# Replacing side chains in a minibinder against molybdopterin-guanine dinucleotide biosynthesis protein A

A phenylalanine sits beside an arginine on a loop of molybdopterin-guanine dinucleotide biosynthesis protein A, offering a binder an aromatic ring and a positive charge side by side. The starting design, a 63-residue minibinder with three helices, laid its first helix against this pair, its second across the middle of the site, and its third along a target helix near the C-terminus.

Target sequence: MTIRAIILSGGRSNRFGGVHKPAVELGGATVISRILGTVRTVDPLAEVWVAGPSEGLSEAETESVHSIREEPAFAGPLAGIAAACSALQTGEGTTVAGESGDVTLVLAGDMPLITADHLGELIAACRRGEAPATGTDDRGKTQFLCAAWPTALLLARVESIPDPVDGAVRLLFAGLEPTLVDVESSVVADFDTAADFERIHARFDEGVRSDQP

Starting binder: MSEEEKEERLREFREDMRELMRELRENPENAIETRGEILLGFVVVRQKFGEESLREFYRSLFQ

Backbone model:
Amino acid sequence: MTIRAIILSGGRSNRFGGVHKPAVELGGATVISRILGTVRTVDPLAEVWVAGPSEGLSEAETESVHSIREEPAFAGPLAGIAAACSALQTGEGTTVAGESGDVTLVLAGDMPLITADHLGELIAACRRGEAPATGTDDRGKTQFLCAAWPTALLLARVESIPDPVDGAVRLLFAGLEPTLVDVESSVVADFDTAADFERIHARFDEGVRSDQP
Amino acid sequence: MSEEEKEERLREFREDMRELMRELRENPENAIETRGEILLGFVVVRQKFGEESLREFYRSLFQ
Repeated sequence: MTIRAIILSGGRSNRFGGVHKPAVELGGATVISRILGTVRTVDPLAEVWVAGPSEGLSEAETESVHSIREEPAFAGPLAGIAAACSALQTGEGTTVAGESGDVTLVLAGDMPLITADHLGELIAACRRGEAPATGTDDRGKTQFLCAAWPTALLLARVESIPDPVDGAVRLLFAGLEPTLVDVESSVVADFDTAADFERIHARFDEGVRSDQP
Repeated sequence: MSEEEKEERLREFREDMRELMRELRENPENAIETRGEILLGFVVVRQKFGEESLREFYRSLFQ
């Protein structure tokens, strides 16, 4: 039973001066490096596809992943998923990952607080249900880019979408009822109070070396 | 950076943050992702303008 992950790094935004969010440092590591490390904590042998720029990964980390670009560039998260799925099918010795229990994680590249425990729960729920499992917020809504899929099902769903460019990720879920997995409170931080800010601000220094000014 | 440039950048960042907070309320299917973006916006304010500017920025969003 093989664990795979697709990390979406292809977003374009002019927010905050056009910063590439996966490359922002939090506690001495970039967001994308933290997500990669979280996936590798769940399974050290997980095969990882990065759909979009690899900015923010070290040279060693970049060499440890499969880098994929959607066509055209910045065509949205569904196009990134489709490009990774295409490469996943052609880039392995087995062209179809149809084995029972094979799972592919689909993760946005700007979720700095996602945990290995949550990813493990997604994988387990996905395997038990033989259906996609997603994180859910406190309103019970599916989180489309925090998901675990049966690999064969993901590949089939992506193939059924004729044009993924600028397409809504929710199309992958049409007619499916994903298993919802509650996220830890630390993943779904609220920003409504001074206590919320202080809790979140404490995370800025997580992992910071003592020699930083 | 001139004080005028800093003030203009912070105004733009405040508007970006207001858009994200609206997105968080209006589009719950993206909530985990949107909360991540909000956090990273605060990190960027600290990185570009320092700790005092970050605290002022945060307070001004919740007045």

All structures and outcomes here were computed by comparing predicted complexes, and none was measured.

## A31D

The A31D mutant was predicted to bind about as well as the starting design, which stayed in place. Binder A31, in helix 2, had touched target D137 and made a backbone hydrogen bond to target Q143. Aspartate lost both contacts and put a negative charge near target D137 and D138. Some repulsion might have been expected, but new contacts from binder R35 and L39 may have compensated.

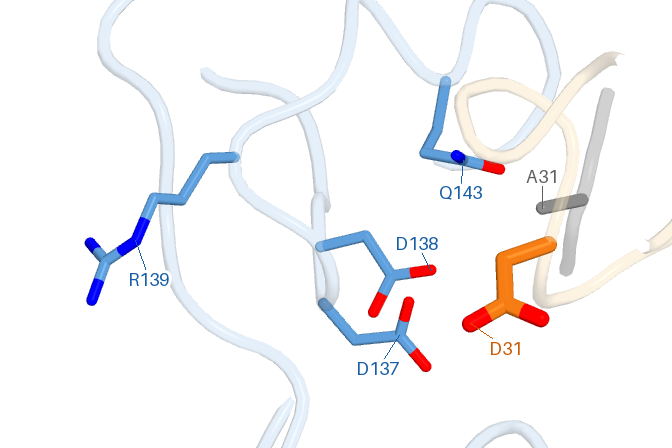
Binder A31D near target D137, D138, R139 and Q143, with the old side chain in gray, the new one in orange and target residues in blue. Here and below, any dashes link polar atoms that lie close in one sampled model; the text follows the consensus of the predictions, so the two can differ.

## V43A

V43A lowered the predicted affinity and was dropped. In helix 2, binder V43 had rested against target V24 and F204, whereas alanine only grazed target V24, E25 and L26. A lone methyl group was probably too small to fill this hydrophobic space.

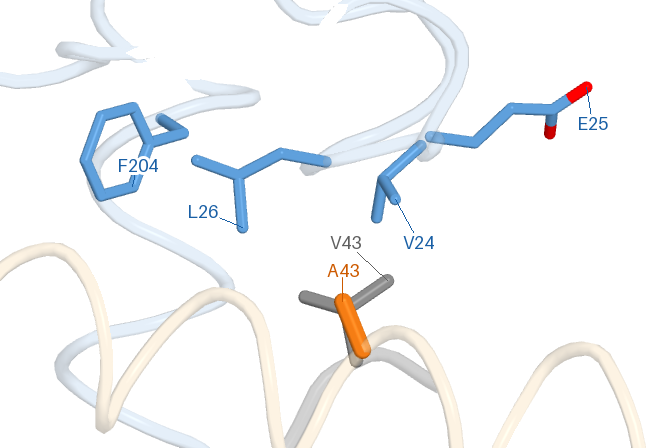
Binder V43A with target V24, E25, L26 and F204.

## F42M

Benchmarked against the starting design, F42M ranked higher for predicted binding and became the best design so far. The phenylalanine, in helix 2, had met target F191 and F204. Methionine kept F204 and exchanged F191 for target F197 and H201, while binder M17 and M21 also reached F197. A flexible, nonpolar chain may have fitted among these rings more easily than another rigid ring.

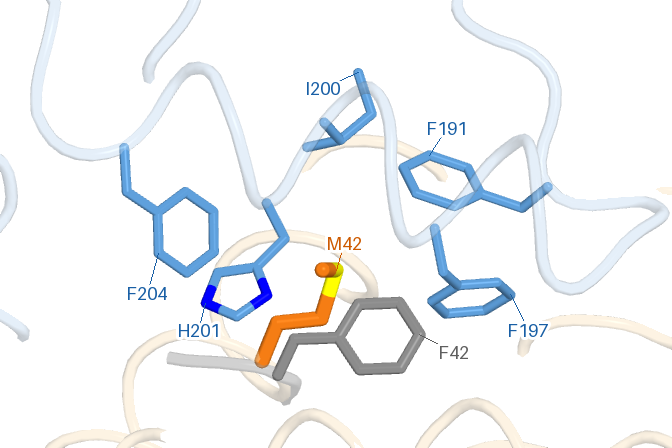
Binder F42M among target F191, F197, I200, H201 and F204.

## L39G

The L39G mutant was expected to bind far less avidly than the best design so far. Binder L39, in helix 2, had nestled against target L26 and L113. Glycine merely brushed target F197, and the binder adopted a different pose. The replacement probably removed a hydrophobic anchor, and glycine's flexibility may also have weakened the helix.

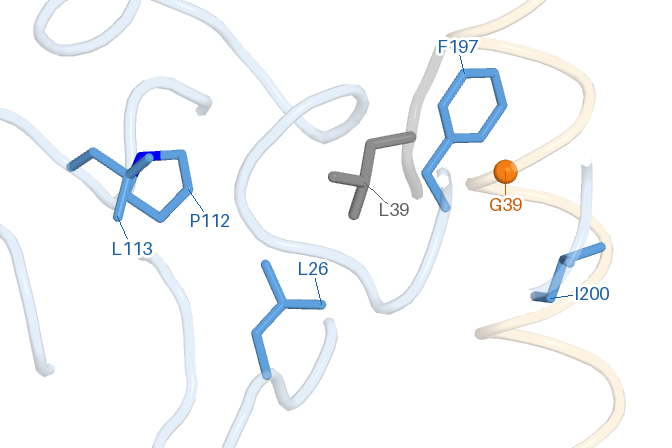
Binder L39G with target L26, P112, L113, F197 and I200.

## I38M/V43Q

With I38M/V43Q, modelled binding deteriorated, and the pair was set aside. Both replacements lay in helix 2. Methionine kept isoleucine's contact with target F191 but lost target F197. Glutamine gave up target F204, lay against target V24, E25 and L26, and hydrogen-bonded to the E25 backbone and target H201. Those bonds may not have repaid the cost of stripping water from an amide, though this mutant could not separate the two replacements.

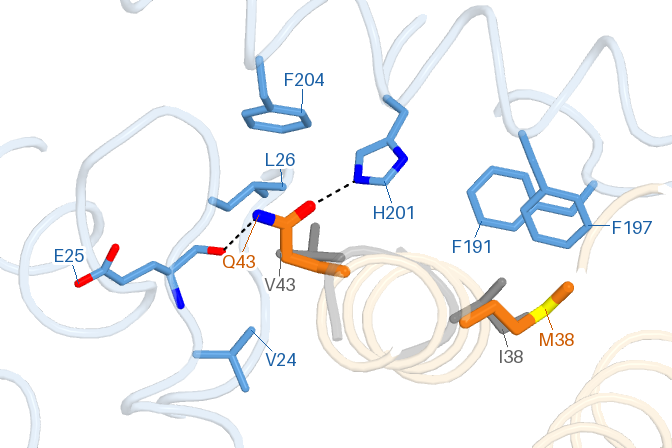
Binder V43Q and I38M with target V24, E25, L26, F191, F197, H201 and F204.

## R25A/R55N

R25A/R55N sharply reduced the predicted affinity. Position 25, in binder helix 1, had no consistent contact with the target before or after. Binder R55, in helix 3, had lain against target H201, which the shorter asparagine failed to hold. Binder M42 and V43 also lost target F204. The contacts pointed toward position 55, without isolating it.

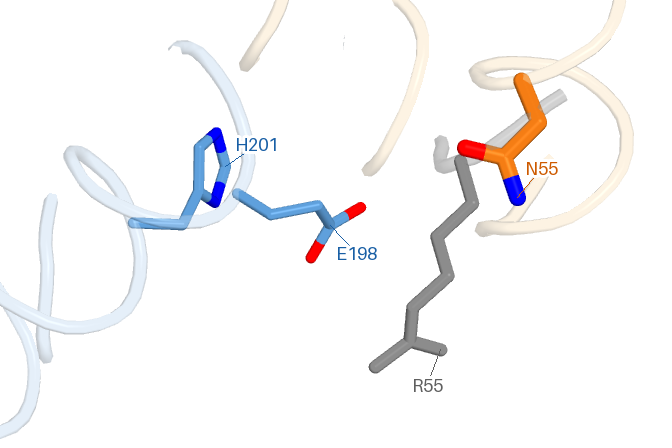
Binder R55N with target E198 and H201.

## F13K/L20F

Against the best design so far, F13K/L20F ranked far lower for predicted binding. In helix 1, binder F13 had covered target F16 and G17, and binder L20 had touched target R15 and F16. The mutant could not be placed reliably, so its contacts were unknown. Either a charge at 13 or extra bulk at 20 could have disrupted the nonpolar enclosure around target F16.

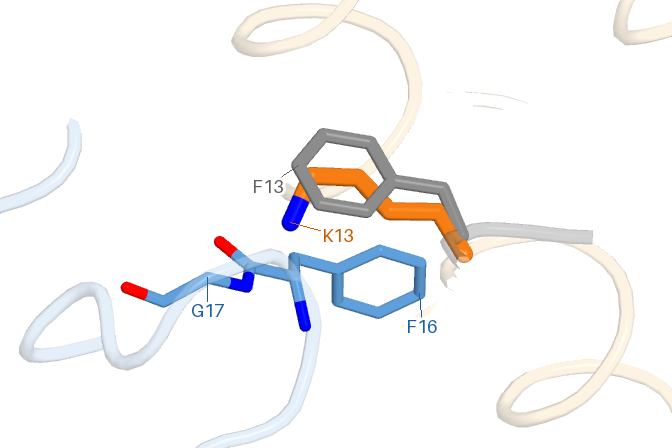
Binder F13K beside target F16 and G17, with the mutant laid onto the earlier design's pose.

## M17L

The M17L mutant was predicted to bind much more weakly than the best design so far. From helix 1, binder M17 had spanned target F16 and F197, while leucine reached only F16. Binder I38 lost F197 too, and binder R35 lost its salt bridge to target D137. Leucine's branched shape may have disturbed the surrounding packing, although the contacts did not fully explain so large an effect.

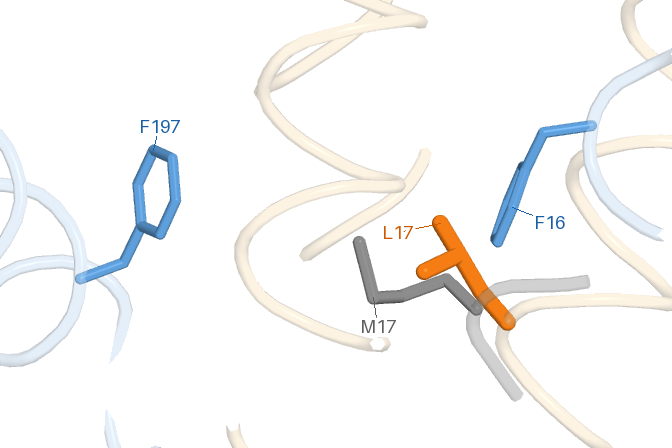
Binder M17L with target F16 and F197.

## F62N

With F62N, modelled binding fell steeply. Near the end of helix 3, binder F62 had lain across target D192, T193, A194 and F197. Asparagine kept only a glancing contact with D192, and binder M17 and M21 lost F197. A small polar group apparently could not substitute for the broad face of the ring.

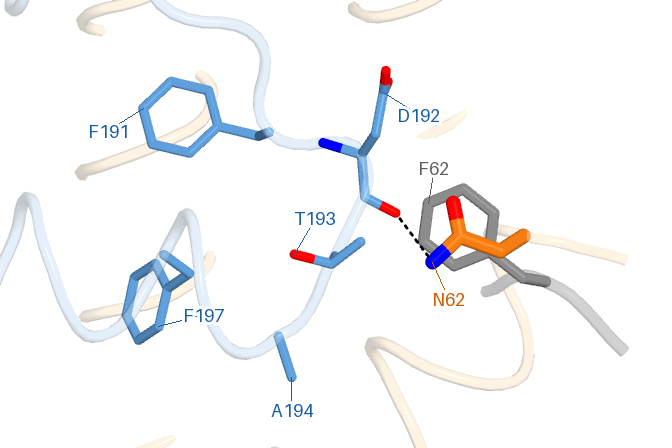
Binder F62N with target F191, D192, T193, A194 and F197.

## I32A

I32A caused a large drop in predicted affinity. Early in helix 2, binder I32 had filled a space lined by target M111, G135, Q143, V183 and V187. Alanine retained only Q143, including the backbone hydrogen bond. Because that bond survived, the loss most likely came from vacating a largely hydrophobic pocket.

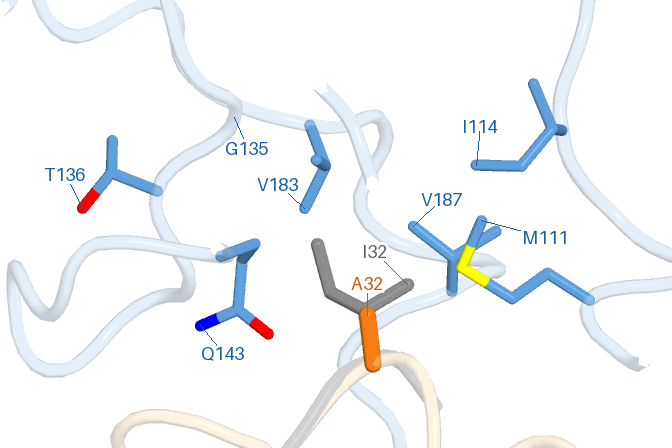
Binder I32A with target M111, I114, G135, T136, Q143, V183 and V187.

## V43Q/Y58M

V43Q/Y58M ranked far below the best design so far in predicted binding. Glutamine again bonded to the target E25 backbone and lost target F204. In helix 3, binder Y58 had contacted target F197, E198 and H201, hydrogen-bonding to the last, whereas methionine touched only target A194 and E198. Either replacement could have been responsible. Notably, every mutant altered at position 43 lost that residue's contact with F204 and fared worse.

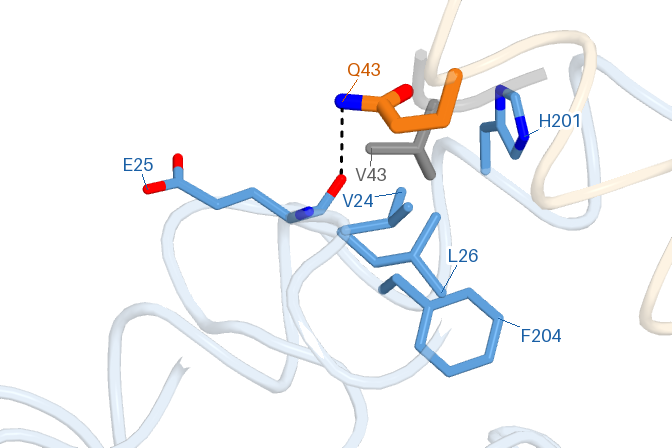
Binder V43Q with target V24, E25, L26, H201 and F204.

## R35S

The R35S mutant was expected to bind far less tightly than the best design so far. Binder R35, in helix 2, had formed a salt bridge with target D137, leaned on target V188 and F191, and hydrogen-bonded to the target A189 backbone. No trustworthy pose emerged with serine. Arginine's length and charge probably helped seat the binder, despite the like charge of target R139 nearby.

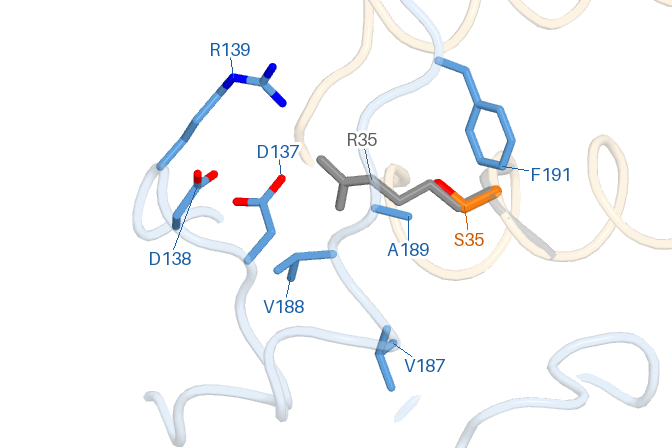
Binder R35S with target D137, D138, R139, V187, V188, A189 and F191, with the mutant laid onto the earlier design's pose.

## E29Y/I38M

With E29Y/I38M, predicted binding improved, and this mutant, which retained F42M, became the best design so far. Binder E29, in the loop before helix 2, had touched only target F144. Tyrosine spread over target K141, T142, F144 and R170, and its backbone hydrogen-bonded to that of F144. Methionine at 38 again kept target F191 and lost target F197. The wider aromatic contact was a plausible source of the gain, but neither replacement was tested alone. Binder M17 also lost F197 here, suggesting that this contact alone had not explained the M17L result.

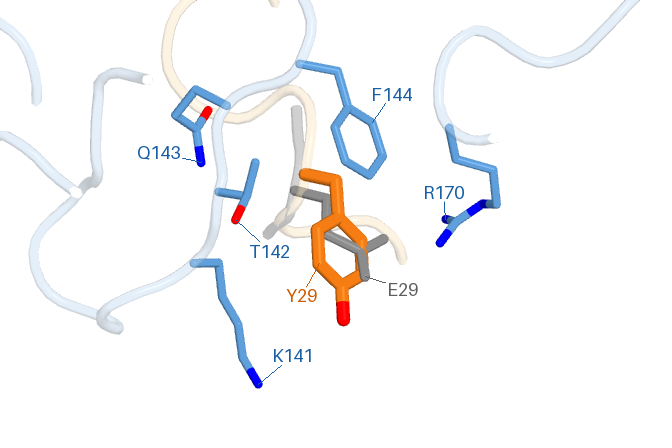
Binder E29Y with target K141, T142, Q143, F144 and R170.

## R35F

R35F greatly lowered the predicted affinity. In the best design so far, binder R35 paired with target D190 while still contacting target V188 and the A189 backbone. With phenylalanine, the binder's placement became uncertain. A ring supplies bulk but neither a salt bridge nor a side-chain hydrogen bond, so size alone seemed insufficient here.

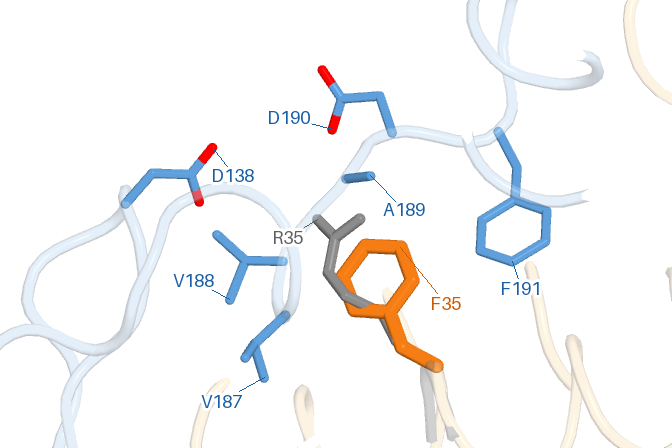
Binder R35F with target D138, V187, V188, A189, D190 and F191, with the mutant laid onto the earlier design's pose.

## R25A

Benchmarked against the best design so far, R25A ranked about equally for predicted binding and was not kept. Arginine and alanine alike only skimmed target R139, so this side chain appeared dispensable. That cast more suspicion on R55N in the earlier pair, although the parent design had since changed.

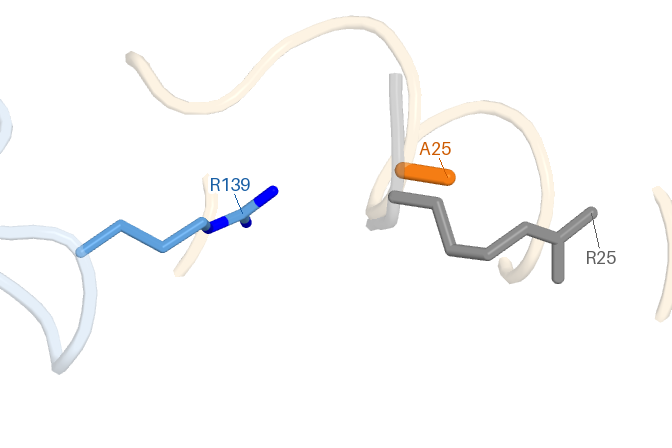
Binder R25A beside target R139.

## R35S/R55N

The R35S/R55N mutant was predicted to bind less avidly than the best design so far. Serine touched target V188 and A189 and kept a hydrogen bond to the A189 backbone, but lost the salt bridge to target D190. Asparagine gave up binder R55's contact with target F197 and its salt bridge to target E198. Both lost charge pairs may have contributed. The contacts did not explain why the decline was milder than with R35S alone in the earlier design.

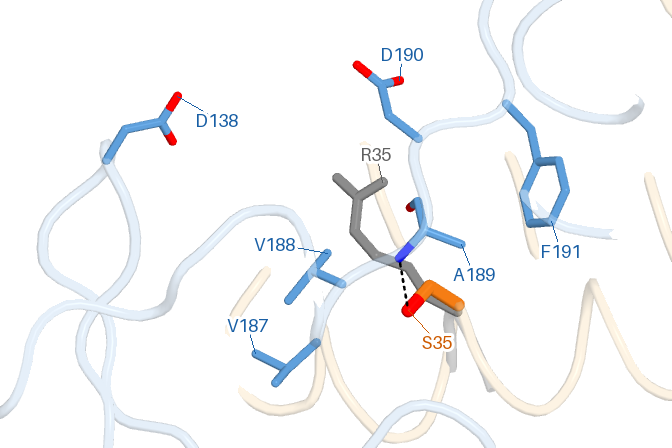
Binder R35S with target D138, V187, V188, A189, D190 and F191.

## E19D

With E19D, modelled binding stayed essentially unchanged, and the replacement was not carried forward. Binder E19, in helix 1, had formed a salt bridge with target R15. The shorter aspartate made no lasting contact, but binder E23, one helical turn away, took up the bridge and probably compensated.

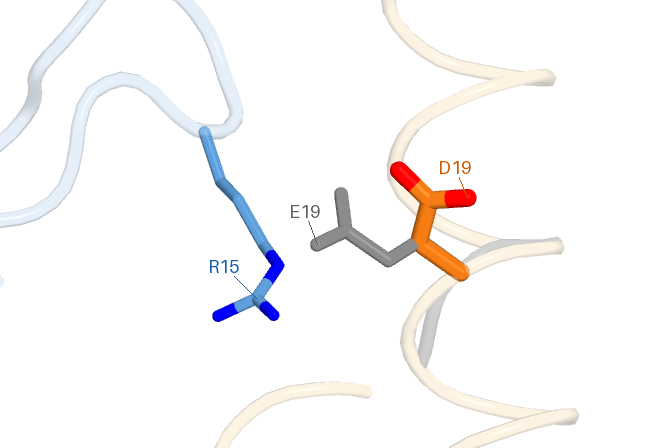
Binder E19D beside target R15.

## D16W/M42W

D16W/M42W brought a steep fall in predicted affinity. In helix 1, binder D16 had touched target R15 and F16 and hydrogen-bonded to the F16 backbone. Binder M42 had by now settled among target F191, F197, I200 and F204. The mutant yielded no dependable pose. Tryptophan may have overcrowded either site, and the two effects could not be separated.

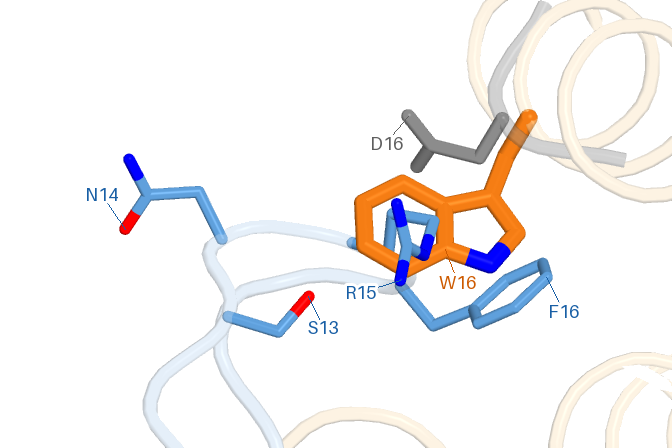
Binder D16W with target S13, N14, R15 and F16, with the mutant laid onto the earlier design's pose.

## What this target wants from a binder

The best design overall carried E29Y/I38M/F42M. It was predicted to bind better than the starting design, and its interface was modelled with confidence.

Final binder: MSEEEKEERLREFREDMRELMRELRENPYNAIETRGEMLLGMVVVRQKFGEESLREFYRSLFQ

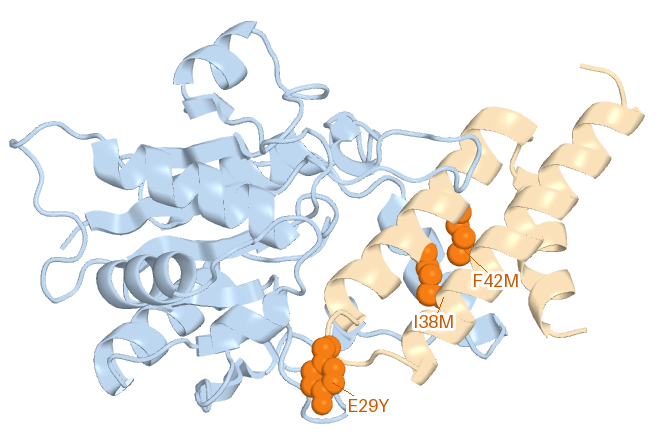
The final complex, with the target in pale blue, the binder in pale orange and the side chains that differ from the start as orange spheres.

The predictions favored a binder anchored by well-fitted hydrophobic side chains on helix 2: isoleucine at 32 against target M111 and V183, leucine at 39 beside target L26, valine at 43 between target V24 and F204, and flexible methionine at 42 among the target's aromatic rings. On the flanking helices, they favored methionine at 17 against target F16 and phenylalanine at 62 near target F191 and D192. Among polar positions, arginine at 35 had the clearest support, reaching a target aspartate and the A189 backbone.

Evidence from paired replacements was less direct, but it favored tyrosine at 29 together with methionine at 38, and keeping binder F13, D16, L20, R55 and Y58. Binder positions 19, 25 and 31 tolerated the replacements tried. The predictions argued against shrinking the hydrophobic anchors, making them polar or removing the charge at 35, and against introducing tryptophan at both 16 and 42.